# Mutating an antibody Fv against a BolA family regulator

The target is a BolA family transcriptional regulator from Pleurocapsales.

Target sequence (residues unprefixed): MISPEQVQTMIQERLSNAEVKVVGDGQHFEAIIISPDFVGKTRVKQHQIVYGALQSELASETIHALSLKTYTPEAWQANGQTV

Starting Fv (H: heavy, L: light, each numbered sequentially): VH: EVQLVESGGGLVQPGGSLRLSCAASGFTLSDYIMNWVRQAPGKGLEWVGEIISYDKFTTTHYAESVKGRFTISRDDSKNSLYLQMNSLKTEDTAVYYCARQPFDYDDYGDEDEKSFPWGQGTTVTVSS VL: DIVMTQTPLSLSVTPGQPASISCKSSQSLPDSDGKTTLNWVLQKPGQSPQRLIYEASNRDSGVPDRFSGSGSGTDFTLKISRVEAEDVGVYYCMQTAFGLTFGQGTKLEIK

Predicted starting complex, target first:
Amino acid sequence: MISPEQVQTMIQERLSNAEVKVVGDGQHFEAIIISPDFVGKTRVKQHQIVYGALQSELASETIHALSLKTYTPEAWQANGQTV
Amino acid sequence: EVQLVESGGGLVQPGGSLRLSCAASGFTLSDYIMNWVRQAPGKGLEWVGEIISYDKFTTTHYAESVKGRFTISRDDSKNSLYLQMNSLKTEDTAVYYCARQPFDYDDYGDEDEKSFPWGQGTTVTVSS
Amino acid sequence: DIVMTQTPLSLSVTPGQPASISCKSSQSLPDSDGKTTLNWVLQKPGQSPQRLIYEASNRDSGVPDRFSGSGSGTDFTLKISRVEAEDVGVYYCMQTAFGLTFGQGTKLEIK
């Protein structure tokens, strides 16, 4: 069973410009990812960048379920939420 | 021929539940973003939610006004989209449409594949 | 959240005259490979909505060339060069980048 911290580390290592926070119970994870690489991209393209980076873990079901909230740095500041 | 046909609308009391169906033909649901959109009597269009299929994963997103009460699902074997509506309120009274949205990065072959077809709608009335 | 604001909300036009509808988004819309996620939708009386324009300026199949879309960033315009009786209905701008967000609608009537 993989930990949220392990998922967070994977994303951060593979998306080097990103700030990442992952919560979850070992089967179902929610990730918040903030990256300048998301600028000018739709939600679908932002999510595909993240899912593409985790393709082997999703294919092997090491990560069973992963919900994403993706932001540009500007969108994150405008959001004002705590995670 | 691409067709979307909604059904399952009706009269329901506040607090009740209802399941809407959208039968699709002429295309594969999982190749597109599928949306539910509603229109209250005399009002404009309001997005309800979406279901998106990625290679290994399916995600849903909802308008804040319905989050936690409505669930979008899909049955690929029946090529059908569903909207489960729970804890219904009078403000949920509307015509409900399903709509097919192309992926913004897909290289579809023809104009029908790039189109944005809408169903005819099904009416939900939430009233005492 | 993205807010789409249309002006005017109602428009009464003599047949053969031009019409113009403005849409302003609260945020710059994403530009996927140079393709803006702004669309225009028409709902004719008693009918389901139908998309007219995608990527800000591209007409859907079967849409007459008297319809044209333009704009970028936050400001978009739909123009009808010569309004005809069949053009009556409610026009919505619609963004597609993060779910769907619609403007309030512009009701076009013939005077």

All structures and binding outcomes here are computed predictions, not measurements.

## Step 1

Q: Does the H:Tyr54→Asn / L:Ala97→Gln variant bind more tightly than its parent, the starting design?

A: No, predicted binding is far weaker. In the parent, H:Tyr54 of CDR-H2 hydrogen-bonds to His47 and lies against helix residues His47, Gln48 and Tyr51. L:Ala97 of CDR-L3 touches Thr42 and bonds backbone to backbone with Arg43. The variant cannot be placed reliably, and neither mutation can be blamed alone.

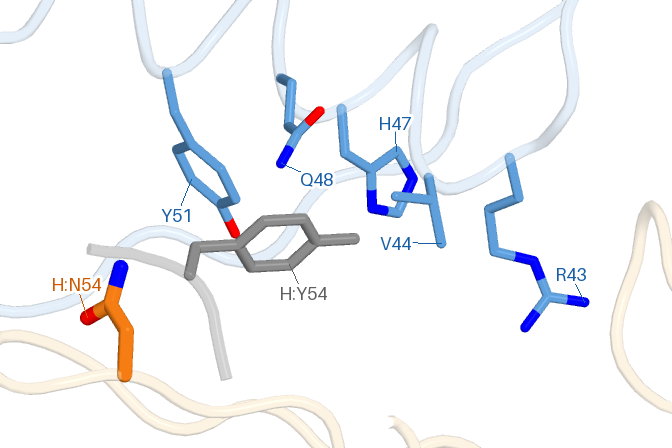
H:Tyr54→Asn overlaid on the parent's pose near His47, Gln48 and Tyr51, with the old side chain gray, the new one orange and target residues blue. These views use one predicted model apiece and draw its polar contacts as dashes; the discussion ignores those that don't recur across predictions.

## Step 2

Q: True or false: H:Phe103→Met / L:Gly99→Arg boosts affinity.

A: False; predicted affinity drops sharply. H:Phe103 of CDR-H3 rests on Val44, while L:Gly99 of CDR-L3 grazes Arg43. No dependable complex emerges. Losing the ring or bringing a positive charge near Arg43 could be responsible.

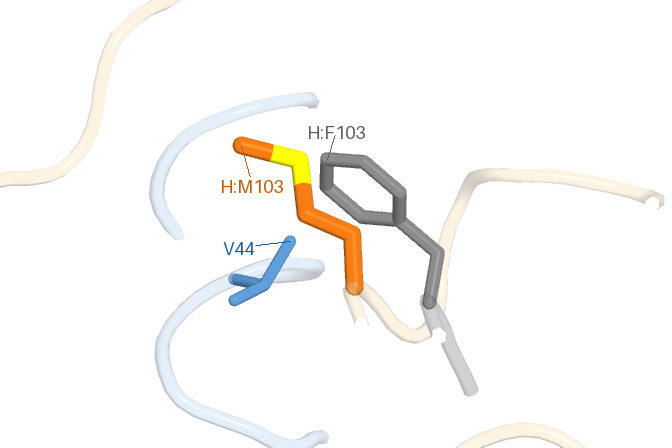
H:Phe103→Met beside Val44.

## Step 3

Q: Is H:Tyr54→Ser / H:Tyr105→Met favourable or unfavourable for binding?

A: Strongly unfavourable in the prediction, with no trustworthy pose. Serine is probably too small to cover the helix as H:Tyr54 does. H:Tyr105 of CDR-H3 only brushes Lys45, but its replacement may also contribute.

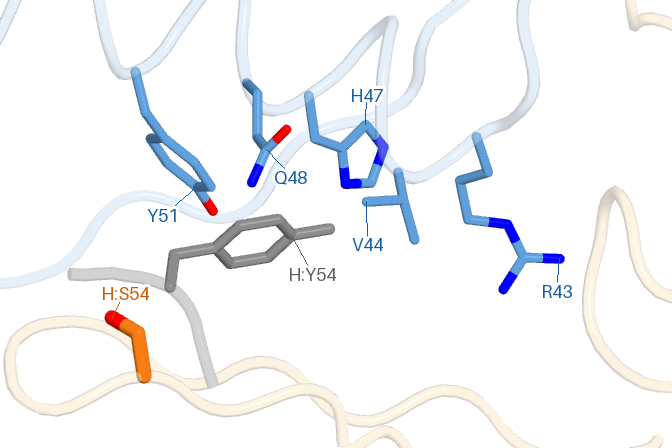
H:Tyr54→Ser overlaid on the parent's pose near His47, Gln48 and Tyr51.

## Step 4

Q: What happens to binding with H:Phe57→Gln?

A: It is predicted to improve greatly, and this variant becomes the parent. Phenylalanine at this CDR-H2 position sits against Tyr51 and Ala65. Glutamine keeps those contacts, reaches Leu58 and hydrogen-bonds to the backbone of His64 and Leu66. Its amide likely satisfies exposed backbone groups at the start of a target strand, which a phenyl ring cannot do. Packing also appears between H:Glu50 and Arg43, H:Tyr54 and Val44, and H:Thr59 and Ser67.

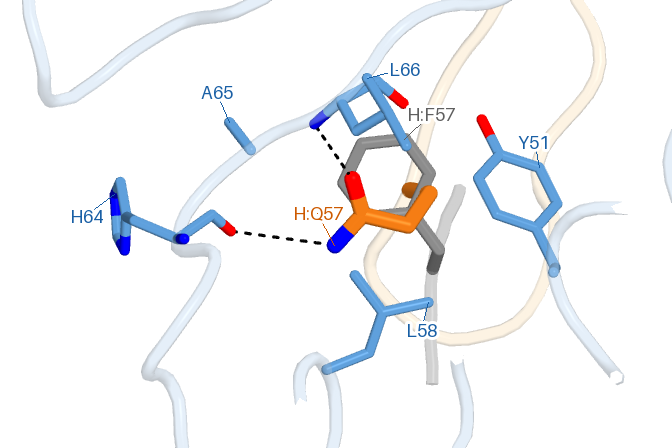
H:Phe57→Gln among Tyr51, Leu58, His64, Ala65 and Leu66.

## Step 5

Q: Does H:Gln57→Tyr / H:Thr59→Gln weaken binding?

A: Yes, considerably, in the model. Tyrosine still touches Leu58 and Ala65, but trades the bonds to His64 and Leu66 for bonding to the Leu58 backbone. Nearby in CDR-H2, H:Gln59 hydrogen-bonds to Tyr51 in place of threonine's packing against His47, Ser67 and Leu68. The new bonds apparently cannot make up for a looser hold on the strand.

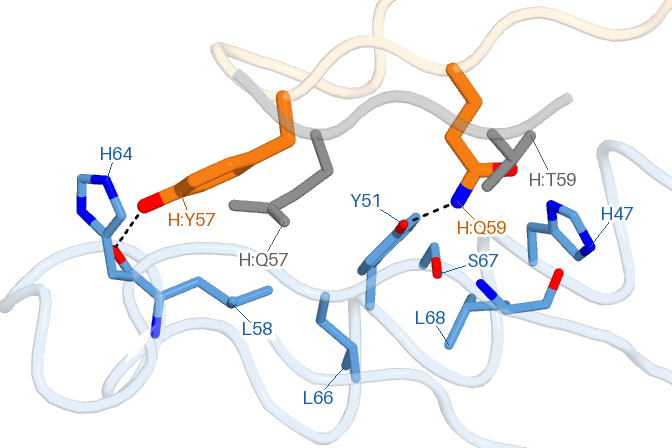
H:Gln57→Tyr / H:Thr59→Gln with Tyr51, Leu58, His64, Leu66 and Ser67.

## Step 6

Q: How does binding shift with H:Ile33→Val / L:Thr37→Phe?

A: It is expected to strengthen, and both mutations carry forward. In CDR-L1, L:Thr37 hardly reaches Thr42, whereas the larger phenylalanine packs against it. Position H:33 of CDR-H1 only skims Val44 either way. The ring is thus the likelier cause, though this step does not isolate it. The gain comes despite H:Glu50 losing packing with Arg43, and H:Thr59 with Ser67 and Leu68.

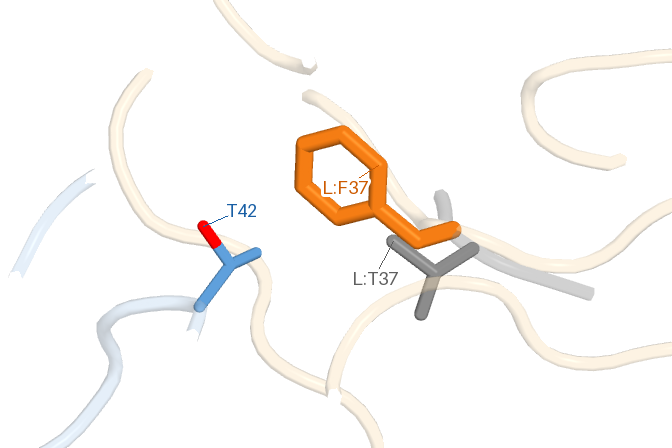
L:Thr37→Phe beside Thr42.

## Step 7

Q: Does the L:Phe98→Asp variant bind more tightly than the parent?

A: No, modelled binding is much weaker. This CDR-L3 ring lies against Thr42 and Arg43, and aspartate swaps that packing for a salt bridge to Arg43. L:Pro30 and L:Ala97 also lose their packing with Thr42. Even with gains elsewhere, including a salt bridge from H:Asp106 to Lys45, charge pairing seems a poor substitute for covering this patch.

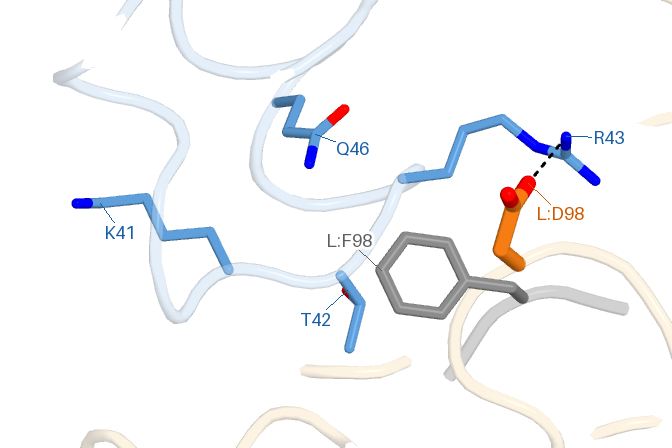
L:Phe98→Asp with Lys41, Thr42, Arg43 and Gln46.

## Step 8

Q: True or false: L:Ala97→Tyr raises affinity.

A: False; computed affinity falls steeply, and the binding arrangement is uncertain. Alanine sits against Thr42, close enough for its backbone to bond with that of Arg43. A bulky side chain probably prevents this approach.

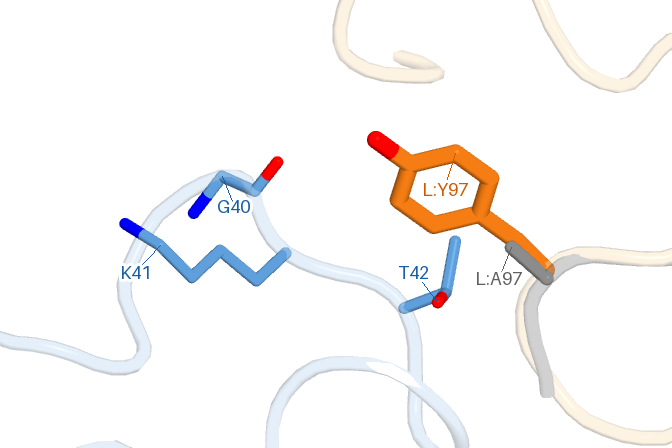
L:Ala97→Tyr overlaid on the parent's pose near Gly40, Lys41 and Thr42.

## Step 9

Q: Is H:Val33→Ile / L:Pro30→Leu favourable or unfavourable?

A: Favourable by prediction, making this the new parent. The restored H:Ile33 remains at the edge of Val44. In CDR-L1, L:Pro30 contacts Gly40, Lys41 and Thr42, while leucine makes no lasting target contact. However, L:Ser32 gains a backbone-to-backbone hydrogen bond with Gly40. Removing proline may let the loop settle differently, though the contacts do not fully explain the gain.

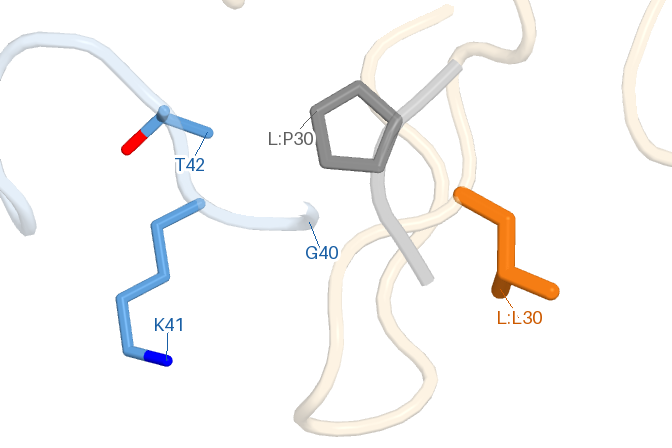
L:Pro30→Leu with Gly40, Lys41 and Thr42.

## Step 10

Q: What happens to binding with L:Asp33→Gln / L:Gly99→Glu?

A: It gets much weaker in the model. L:Asp33 of CDR-L1 forms a salt bridge with Lys45, whereas neutral glutamine finds no stable partner. L:Glu99 does pack against Arg43. Among other shifts, H:Lys56 loses its salt bridge to Glu61, and H:Lys67 approaches the like-charged Lys69. Poorer charge matching is a plausible cause.

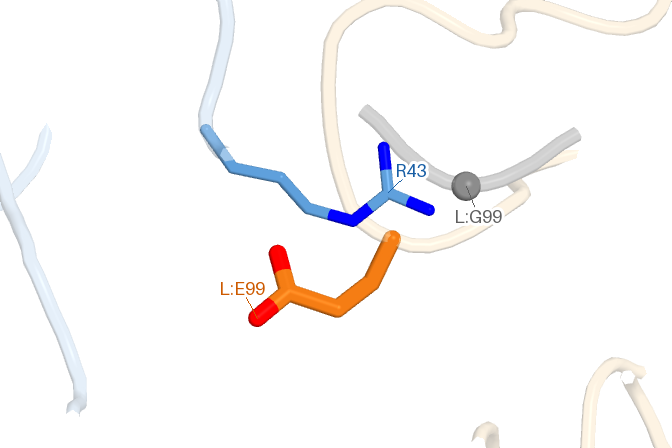
L:Gly99→Glu beside Arg43.

## Step 11

Q: Does H:Tyr54→Arg / H:Gln57→Thr weaken binding?

A: Yes, the predicted loss is large. Arginine merely grazes Gln48, giving up tyrosine's broad helix contact and its bond to His47. Threonine retains Tyr51 and Leu58 but loses Ala65 and the backbone bonds to His64 and Leu66, presumably because it is too short. Either mutation could account for the drop.

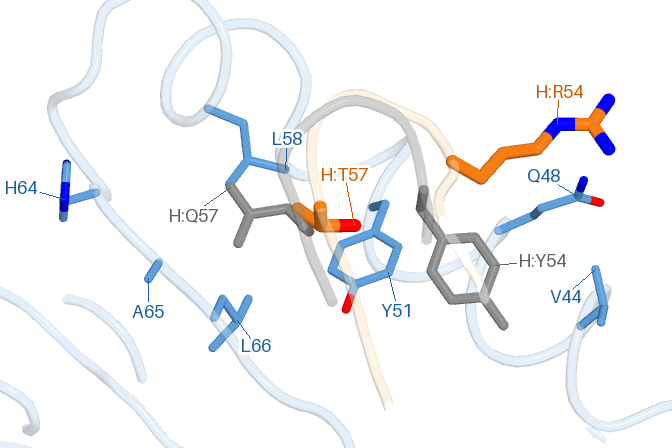
H:Tyr54→Arg / H:Gln57→Thr with Gln48, Tyr51, Leu58, His64 and Leu66.

## Step 12

Q: How does binding shift with H:Ile33→Lys?

A: It is expected to weaken greatly, with no convincing complex. Isoleucine's marginal contact with Val44 does not explain so large an effect. Since valine and isoleucine are both tolerated, a long, charged side chain may disturb a nonpolar spot.

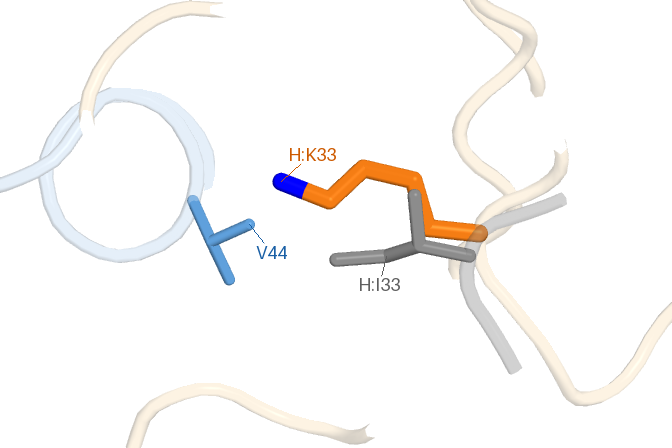
H:Ile33→Lys beside Val44.

## Step 13

Q: Does the H:Lys56→Arg / L:Ala97→Asn variant bind more tightly than the parent?

A: No, computed binding is far weaker, and the new contacts are uncertain. H:Lys56 of CDR-H2 pairs with Glu61, and arginine preserves its charge. Suspicion therefore leans toward crowding at L:Ala97 beside Thr42, consistent with step 8, though the effects are not separated.

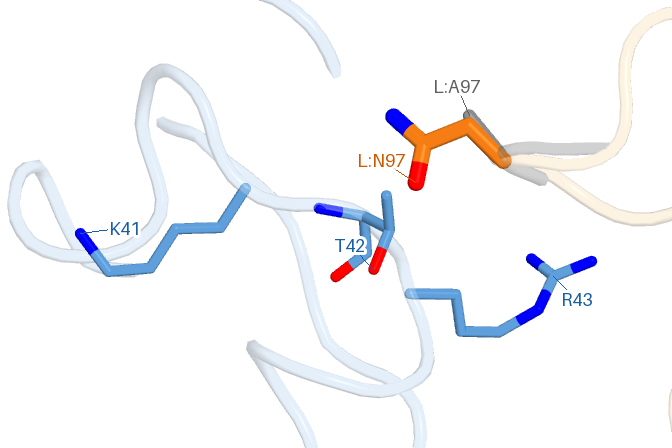
L:Ala97→Asn overlaid on the parent's pose near Lys41, Thr42 and Arg43.

## Step 14

Q: True or false: L:Asp33→Ile / L:Phe98→Trp improves affinity.

A: False; modelled affinity is far lower, and no reliable pose results. Isoleucine cannot reproduce the salt bridge to Lys45. Tryptophan remains aromatic but may be too large for phenylalanine's place against Thr42 and Arg43.

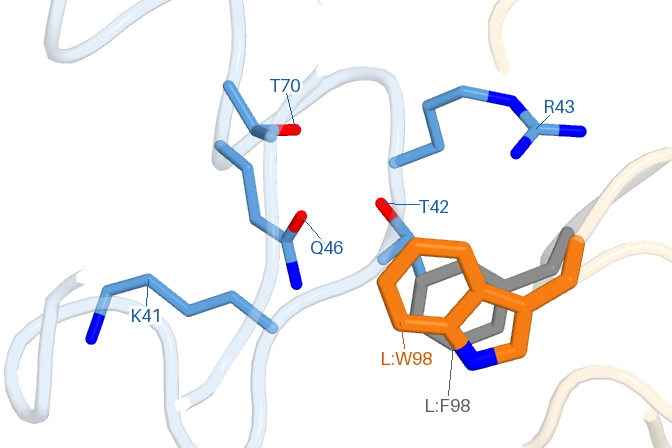
L:Phe98→Trp overlaid on the parent's pose near Thr42, Arg43 and Gln46.

## Step 15

Q: Is H:Tyr54→Thr / L:Asp31→Thr favourable or unfavourable?

A: Strongly unfavourable, as predicted, with the Fv's placement unresolved. The mutations remove the ring that covers the helix and a CDR-L1 charge that pairs with Lys45. Both losses plausibly matter.

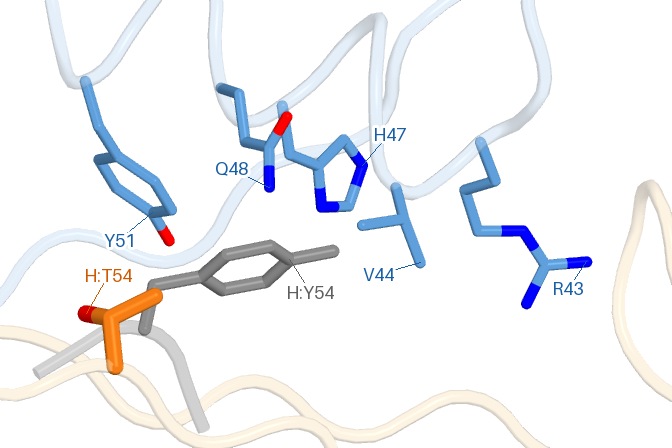
H:Tyr54→Thr with Val44, His47, Gln48 and Tyr51.

## The best design and what the target wants

The best design comes from step 9 and differs from the start by H:Phe57→Gln / L:Pro30→Leu / L:Thr37→Phe. Its predicted binding is far better, and its interface is modelled with confidence.

Final Fv: VH: EVQLVESGGGLVQPGGSLRLSCAASGFTLSDYIMNWVRQAPGKGLEWVGEIISYDKQTTTHYAESVKGRFTISRDDSKNSLYLQMNSLKTEDTAVYYCARQPFDYDDYGDEDEKSFPWGQGTTVTVSS VL: DIVMTQTPLSLSVTPGQPASISCKSSQSLLDSDGKTFLNWVLQKPGQSPQRLIYEASNRDSGVPDRFSGSGSGTDFTLKISRVEAEDVGVYYCMQTAFGLTFGQGTKLEIK

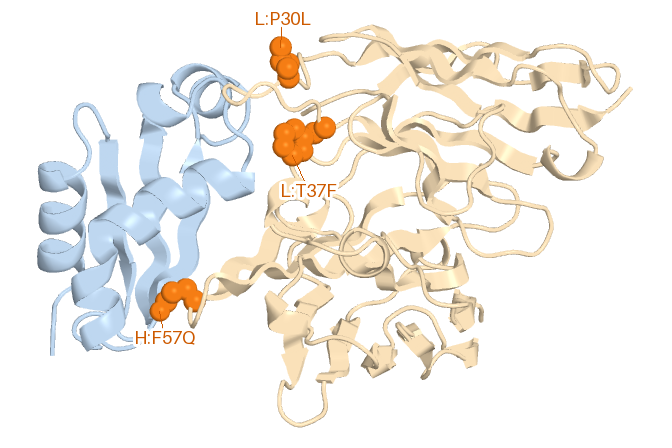
The final complex, with the target pale blue, the binder pale orange and side chains that differ from the start as orange spheres.

On the heavy chain, the predictions favour glutamine at H:57, whose amide reaches the backbone of His64 and Leu66. They also favour keeping H:Tyr54 across the helix and H:Phe103 on Val44, although these are only replaced alongside other mutations.

Around Thr42 and Arg43, they favour a small alanine at L:97 and phenylalanine at L:98 and probably L:37. Leucine at L:30 may help indirectly, through loop shape. Complementary charges complete the modelled interface: L:Asp31 and L:Asp33 with Lys45, H:Glu50 with Arg43, and H:Lys56 with Glu61.

The predictions argue most directly against bulk at L:97, lysine at H:33, and trading the L:Phe98 ring for a salt bridge. Paired mutations also caution against charged residues at L:99 and against removing the aspartates that face Lys45.